Design review: a nanobody against a Peptidase M15C domain-containing protein

The target is a Peptidase M15C domain-containing protein, and the sequence shown may be only one domain of it: MKLSEKQIIFSKNIASLIVYADMIGIDLTFGDAFRSESQILLNFFGYKVVKGGLFGVKLVKHRKLSKTLKSLHAKRLAVDFNFFVNGELTYDKEKLLELGEFWEGLHPDNKWGGFWKFLDTPHFQMNN
The binder is a nanobody, numbered sequentially along the chain, and its starting sequence was: EVQLQASGGGLVQPGGSLRLSCAASGINLRFAILSWYRQAPGKQREVVATIRPGDRTNYQDSVEGRFTISRDMAKNTVYLQMNSLKPEDTAVYFCNAVDARGGFGEYWGQGTQVTVSS

This is the structural model for those sequences.
């Protein structure tokens, strides 16, 4: 299956997820959807770009924001959300369990980060 | 193929009770919006009760407090408990499902007749 075909399926599944969340009383806002390769490298190696230097920009050391160089966000096959239940921000797995189960039932390649040993409840993806 | 099979209708006296059942196949009711509709002779079909994912329910004003919609995930069946029945409840009753995992496709069961008369 081509990457673009997976991306089309992913986008349609995200639309279904958003509508389903509303039905069960969970309001969503977007977090990260696409993440550039350059941003992945900066996050992994602990740098940021600032103004200055000979060309008007330079790299400076920063804390590492990621433990991986591989991300489905770079392929537009992952999205993060923020969740509000009764107006209160939550990332609790128990409150979001039905949403995660709905997501994984939409497609065999769909994975919710809330089922992972290293818990990542904002994260919804389609494996490549 | 999604199939909905409604049953449990019949003839009862005013003040009596009936329980309608709607057995589903080809759809997981956990992820569905489920409704009972009714149609009396010469009237338009109208929604009576709805249950949504997360067990939120809504009722038509004329049946609230008398009718209860519920579902059994193990049997993949939705119910309508009808108490304190009145002659104006006489109608053909239909179950309806909207499948959130099936692109919000809508499905109807065949009707079951409820008649309330002395």
């Amino acid at each position: 299956m081509k990457l673009s075909e997976k991306q089309i399926i992913f986008s349609k599944n995200i639309a279904s997820l958003i509508v389903y969340a509303d039905m069960i009383g969970i309001d969503l806002t977007f977090g990260d959807a696409f993440r550039s390769e350059s941003q992945i490298l900066l996050n992994f190696f602990g740098y940021k770009v600032v103004k200055g230097g000979l060309f008007g920009v330079k790299l400076v050391k920063h804390r590492k924001l990621s433990k991986t160089l591989k991300s489905l966000h770079a392929k537009r096959l992952a999205v993060d959300f923020n969740f509000f239940v009764n107006g209160e921000l939550t990332y609790d797995k128990e409150k979001l369990l039905e949403l995660g189960e709905f997501w994984e039932g939409l497609h065999p390649d769909n994975k919710w980060g809330g089922f992972w040993k290293f818990l990542d409840t904002p994260h919804f993806q389609m494996n490549n | 193929e999604v199939q909905l099979q409604a049953s449990g209708g019949g003839l009862v006296q005013p003040g009596g009770s009936l329980r309608l059942s709607c057995a589903a196949s080809g759809i997981n009711l956990r992820f569905a919006i489920l409704s009972w509709y009714r149609q009396a002779p010469g009237k338009q079909r109208e929604v009576v009760a709805t249950i949504r994912p997360g067990d939120r329910t809504n009722y038509q004003d004329s049946v609230e407090g008398r009718f209860t919609i519920s579902r059994d995930m193990a049997k993949n069946t939705v119910y309508l408990q009808m108490n304190s029945l009145k002659p104006e409840d006489t109608a053909v009753y239909f179950c309806n499902a909207v499948d959130a995992r099936g692109g919000f496709g809508e499905y109807w069961g065949q009707g079951t007749q409820v008649t309330v008369s002395s």

The site lies on helical parts of the target. One stretch supplies K12, S16, V19, Y20, M23 and I24; the other supplies K95, E98, E101, F102, G105 and L106. It is a greasy, partly aromatic surface with acidic residues at E98 and E101 and basic ones at K12 and K95.

In the starting model, binder R30 paired with target E101, F31 lay against Y20, E101 and F102, and I33 met M23, all from CDR1. P53 in CDR2 rested on Y20. From CDR3, A100 met Y20 and F102, R101 lay along F102, G105 and L106, and F104 sat among S16, V19 and M23. Every structure and outcome below was computed, not measured, so real binding could differ. Each step was compared with the best design so far, called the reference.

Step 1. The predicted outcome of F to D at position 31, P to S at position 53 and G to I at position 54 was a loss of binding to the target. In the reference, F31 covered Y20, E101 and F102, P53 rested on Y20, and G54 only grazed I24 and E98. The variant's placement could not be trusted, so its new contacts are unknown. Aspartate probably suited position 31 poorly, bringing negative charge near E101, but the three changes were not separated. The reference stood.

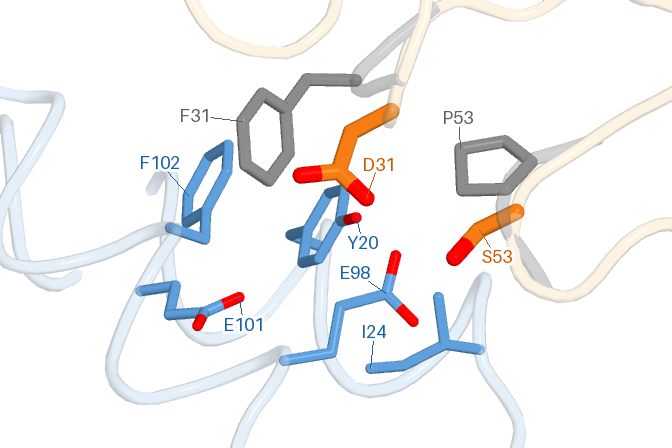
Close-up of P53S and F31D laid onto the earlier pose, with the old side chains gray, the new ones orange, and target residues Y20, I24, E98, E101 and F102 blue. Throughout, dashed lines are the polar contacts of just the one model drawn; the text counts only contacts that most of the models share.

Step 2. Predicted binding change for F to H at position 104: a decrease. F104 had filled a spot lined by S16, V19 and M23, and the model offered no reliable position for H104. As this was the only substitution, the loss belongs to it. The likely reason is that histidine is more polar than phenylalanine and less at home beside V19 and M23. The reference was kept.

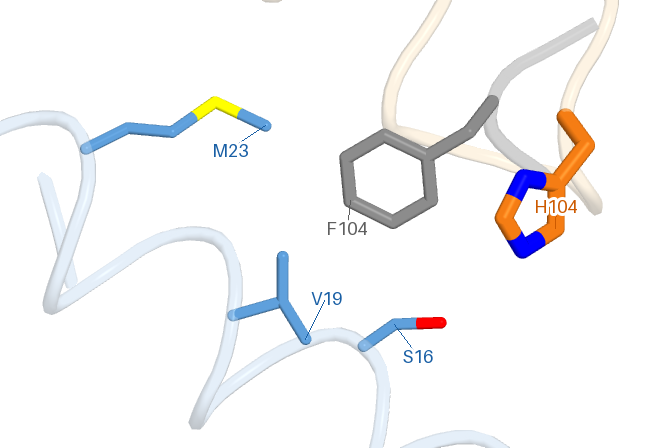
Close-up of F104H laid onto the earlier pose, with target residues S16, V19 and M23.

Step 3. With F to S at position 104, the hold of the binder on the target was predicted to loosen. The same three target residues, S16, V19 and M23, were at stake, and again the substitution stood alone and its pose was unreliable. Serine is small and polar, so it probably could not replace the greasy bulk of phenylalanine. The reference did not change.

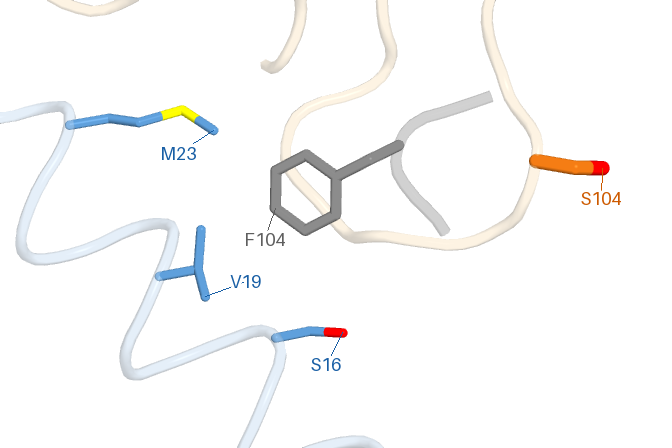
Close-up of F104S laid onto the earlier pose, with target residues S16, V19 and M23.

Step 4. Let's talk about R to L at position 30 with P to R at position 53. Together they were predicted to hurt binding to the target. R30 had formed a salt bridge with E101, and P53 had rested on Y20; neither replacement could be placed with confidence. Leucine has no charge to offer E101, which may account for part of the loss, though the share due to R53 is unknown. Neither substitution was carried forward.

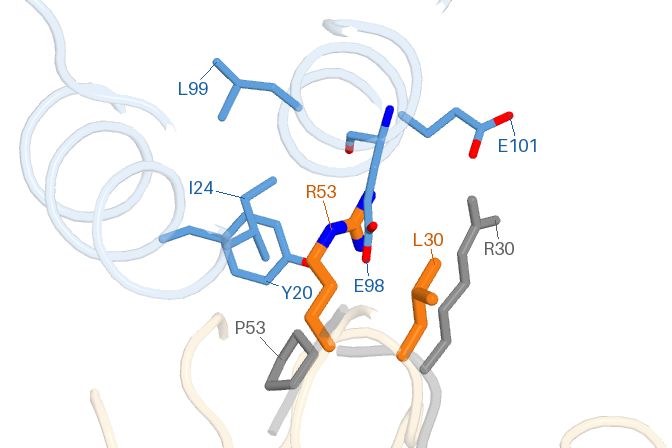
Close-up of P53R and R30L laid onto the earlier pose, with target residues Y20, I24, E98, L99 and E101.

Step 5. What happened to predicted binding with R to K at position 56 and R to L at position 101 was that it went up. R56 had only brushed M23, whereas the side chain of K56 hydrogen-bonded to the backbone of I24. L101 kept the neighbors R101 had, F102, G105 and L106, and P53 now also reached I24. Uncharged leucine probably suits F102 and L106 better than arginine, but the pair was not split. Both substitutions entered the reference.

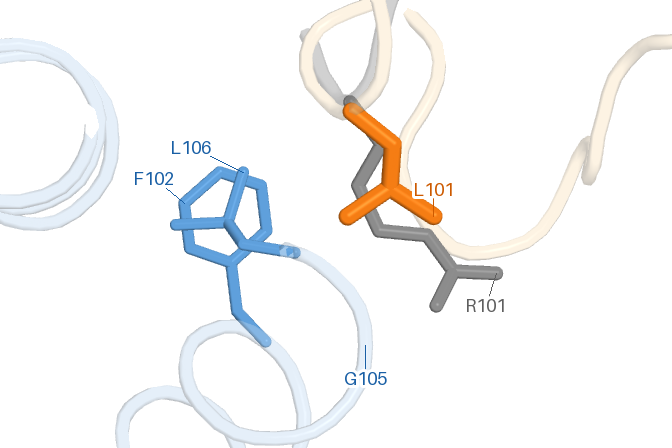
Close-up of R101L, with target residues F102, G105 and L106.

Step 6. Predicted binding to the target under L to F at position 29, V to I at position 98 and G to R at position 103 was badly impaired. None of the three original residues had a steady contact with the target, and the variant's pose was too uncertain to read. The contacts therefore do not explain this large loss, nor show which substitution caused it. The reference stayed as it was.

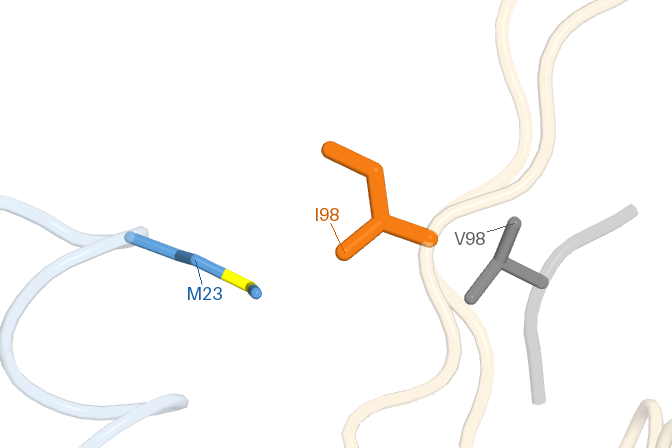
Close-up of V98I, with target residue M23.

Step 7. The predicted outcome of G to K at position 102 was a gain in binding to the target. Neither G102 nor K102 had a steady contact with the target, and P53 lost its touch on I24. The improvement belongs to this single substitution, but the modelled contacts give no reason for it. K102 was carried forward.

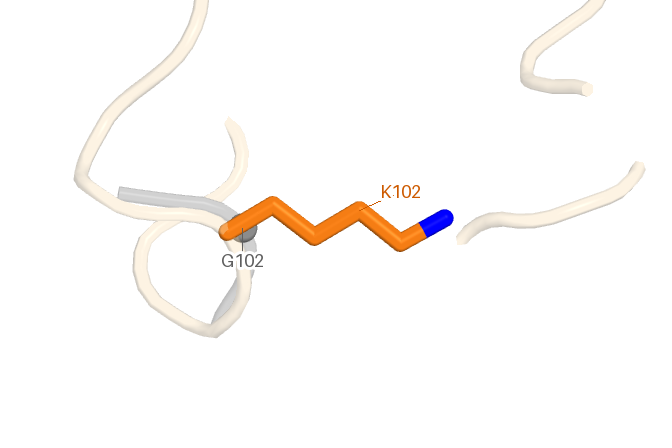
Close-up of G102K, with no target residue near enough to be drawn.

Step 8. Predicted binding change for G to R at position 54, G to R at position 103 and G to A at position 105: an increase. G54 had no steady contact, while the side chain of R54 paired with E98, hydrogen-bonded to the backbone of I24 and lay against I24. R103 lay along K12, where G103 had merely grazed S16, although two positive charges now sat close together. A105, like G105, had no steady contact. The new charge pair with E98 plausibly helped, but credit cannot be divided. All three joined the reference, even though G103R had also been in the losing set of step 6.

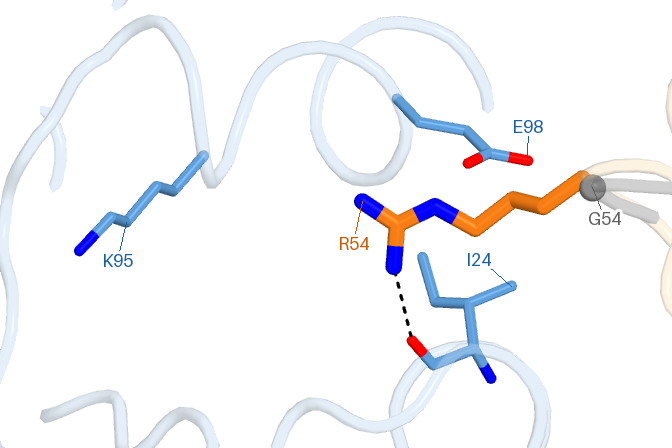
Close-up of G54R, with target residues I24, K95 and E98.

Step 9. With N to G at position 28 and R to G at position 103, the hold of the binder on the target was predicted to loosen. Position 28 had no steady contact before or after. At position 103, the packing on K12 gave way to a faint touch on S16, and R54 no longer lay against I24. Glycine has no side chain to replace arginine's reach, a likely factor, though N28G was not tested apart. The reference kept N28 and R103.

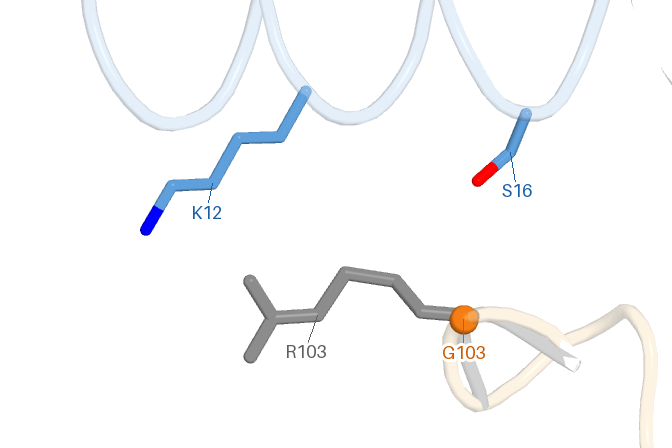
Close-up of R103G, with target residues K12 and S16.

Step 10. Let's talk about F to W at position 31, P to M at position 53 and A to Q at position 100. The set was predicted to hurt binding to the target severely. F31 had covered Y20, E101 and F102, P53 had lain on Y20 and M23, and A100 had met Y20 and F102. No dependable pose emerged for the replacements. All three are larger than the residues they replaced, so crowding is possible, but the culprit cannot be singled out. The reference was unchanged.

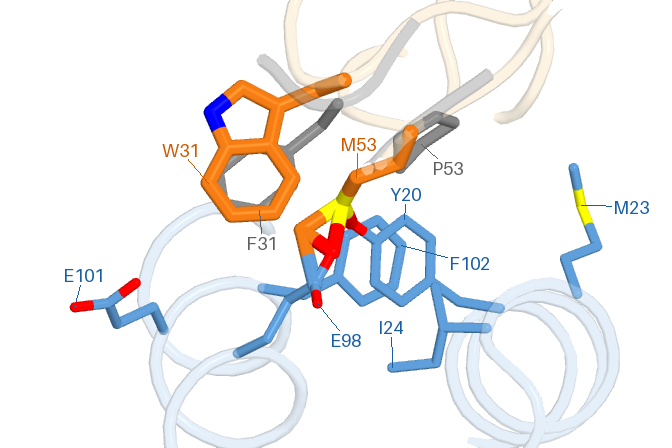
Close-up of P53M and F31W, with target residues Y20, M23, I24, E98, E101 and F102.

Step 11. What happened to predicted binding with R to N at position 30 and L to W at position 101 was that it went down sharply. N30 only skimmed Y20 and lost the salt bridge with E101. W101 kept F102, G105 and L106 and added a side-chain hydrogen bond to the backbone of F102, while A100 let go of Y20. Neutral asparagine cannot replace arginine's charge pairing, which probably outweighed the extra bond. Neither substitution was kept.

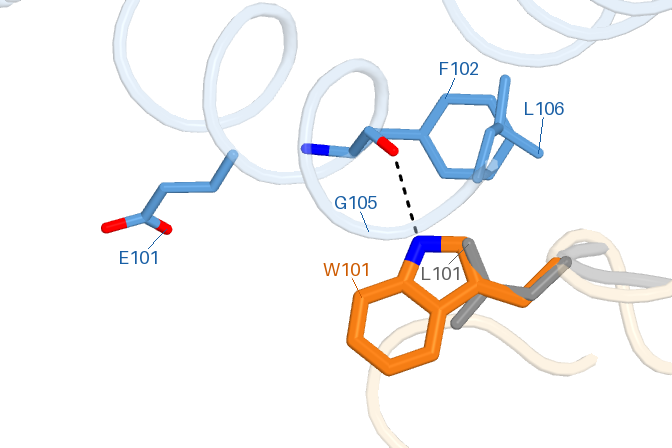
Close-up of L101W, with target residues E101, F102, G105 and L106.

Step 12. Predicted binding to the target under L to Y at position 101 and R to P at position 103 was impaired. The binder shifted. Y101 kept F102 and L106 but not G105, and P103 left K12 for A15 and V19. P53 gained I24, and A100 gained M23 and a hydrogen bond from its backbone to S16. Against that, F31 lost E101, and F104 lost S16 and V19. Weakened contacts at F104 may have mattered most, given steps 2 and 3. The reference stood.

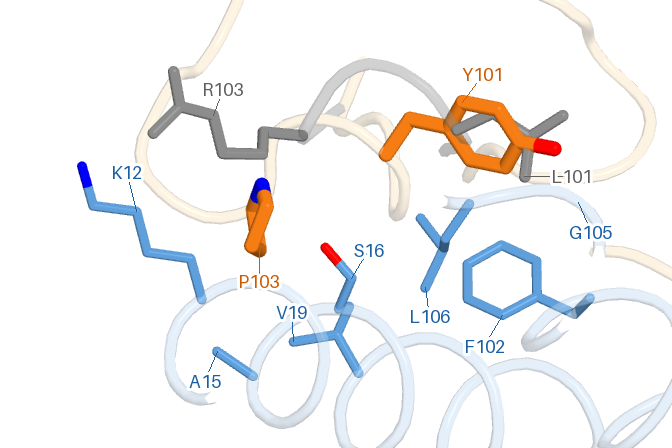
Close-up of L101Y and R103P, with target residues K12, A15, S16, V19, F102, G105 and L106.

Step 13. The predicted outcome of A to S at position 100 and R to F at position 103 was a loss of binding to the target. S100 kept both of A100's neighbors, Y20 and F102. F103 only skimmed K12, A15 and S16, where R103 had packed firmly on K12. That weaker contact is the likelier cause, though serine's added polarity cannot be excluded. Both substitutions were dropped.

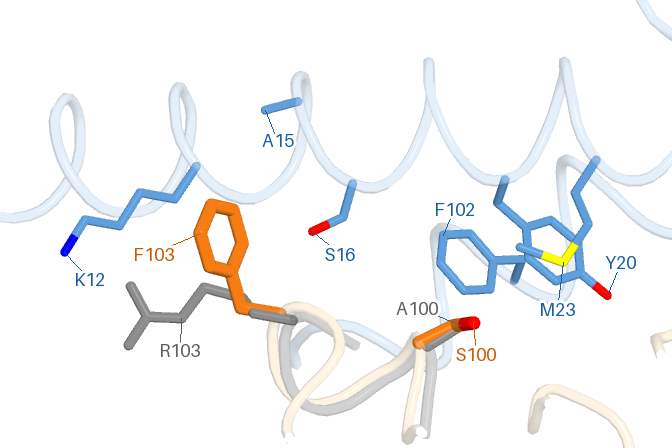
Close-up of A100S and R103F, with target residues K12, A15, S16, Y20, M23 and F102.

Step 14. Predicted binding change for P to A at position 53, A to P at position 100 and R to Q at position 103: a large decrease. A53 moved from Y20 and M23 to E98, P100 still met Y20 and F102, and Q103 barely reached K12. R54 also lost its hydrogen bond and packing at I24. Alanine is smaller than proline and probably covered Y20 less well, but the three effects remain tangled. The reference was retained.

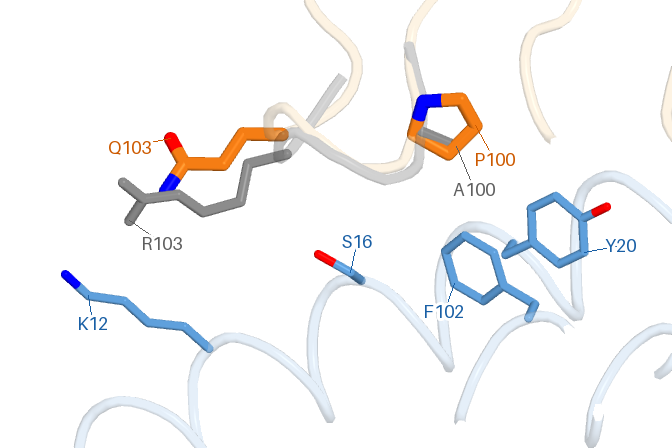
Close-up of A100P and R103Q, with target residues K12, S16, Y20 and F102.

Step 15. With F to L at position 31, R to F at position 54 and L to F at position 101, the hold of the binder on the target was predicted to loosen greatly. The pose moved: L31 went to F102, G105 and L106, F54 to E101 and F102, and F101 kept only L106. R52 took up a salt bridge with E98 and packing on I24, but R30 lost E101, P53 lost M23 and A100 lost Y20. Phenylalanine cannot supply R54's charge, and R52 apparently did not make up for the wider losses. Nothing was carried forward.

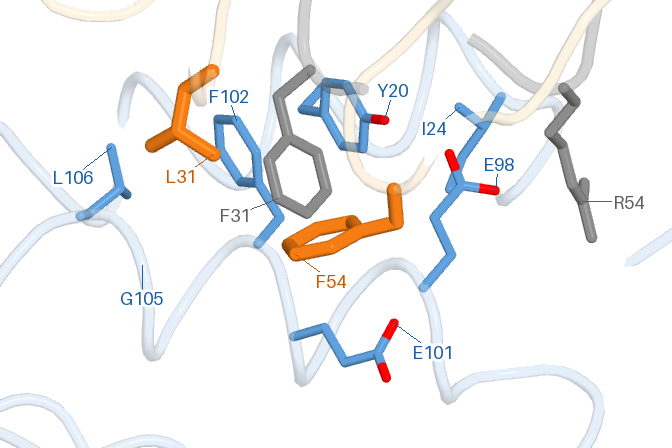
Close-up of F31L and R54F, with target residues Y20, I24, E98, E101, F102, G105 and L106.

Step 16. Let's talk about I to Y at position 33 with A to W at position 100. The pair was predicted to hurt binding to the target badly. I33 had met M23, and A100 had met Y20 and F102; the variant's pose was too unsure to show what replaced those contacts. Both new side chains are much bulkier, so poor fit is a reasonable guess, without saying which was worse. The reference remained in place.

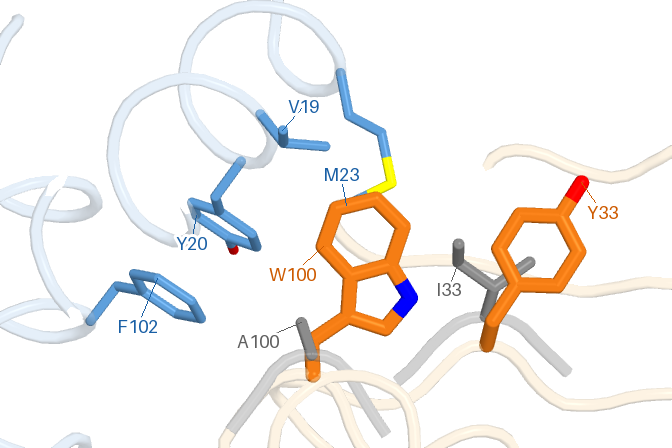
Close-up of A100W and I33Y, with target residues V19, Y20, M23 and F102.

The overall best was therefore the design from step 8, carrying G54R, R56K, R101L, G102K, G103R and G105A: EVQLQASGGGLVQPGGSLRLSCAASGINLRFAILSWYRQAPGKQREVVATIRPRDKTNYQDSVEGRFTISRDMAKNTVYLQMNSLKPEDTAVYFCNAVDALKRFAEYWGQGTQVTVSS
It was predicted to bind far better than the start, with moderate confidence in its modelled interface. The hydrogen bond from K56 seen in step 5 was no longer among its main contacts.

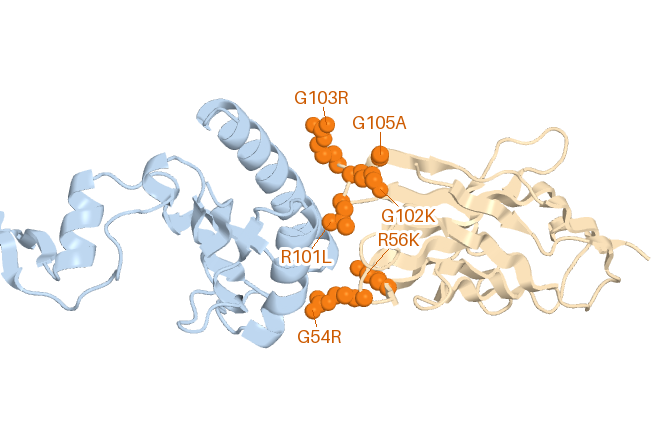
The whole final complex, with the target pale blue, the binder pale orange, and the side chains that differ from the start shown as orange spheres.

What this target wants, as far as the predictions favor anything, is a greasy core framed by well-placed positive charge. The firmest lesson is at position 104, where phenylalanine among S16, V19 and M23 outdid both histidine and serine in single substitutions. Around it, the predictions favor phenylalanine at 31 against Y20 and F102, isoleucine at 33 against M23, proline at 53 on Y20 and M23, and small alanine at 100 between Y20 and F102. Every replacement tried at these four positions lost, but always in company, so they are better kept than declared essential. Position 101 favors leucine beside F102 and L106; the aromatic replacements lost, again alongside other changes.

For charge, arginine at 30 facing E101 and arginine at 54 facing E98 are the pairings to preserve. Arginine at 103 is favored over glycine, proline, phenylalanine and glutamine, though always in mixed sets and despite its closeness to K12. Lysine at 102 helped by itself for reasons the contacts do not show. What to avoid is negative charge near E98 and E101, polar or undersized groups in the F104 spot, and bulk at position 100.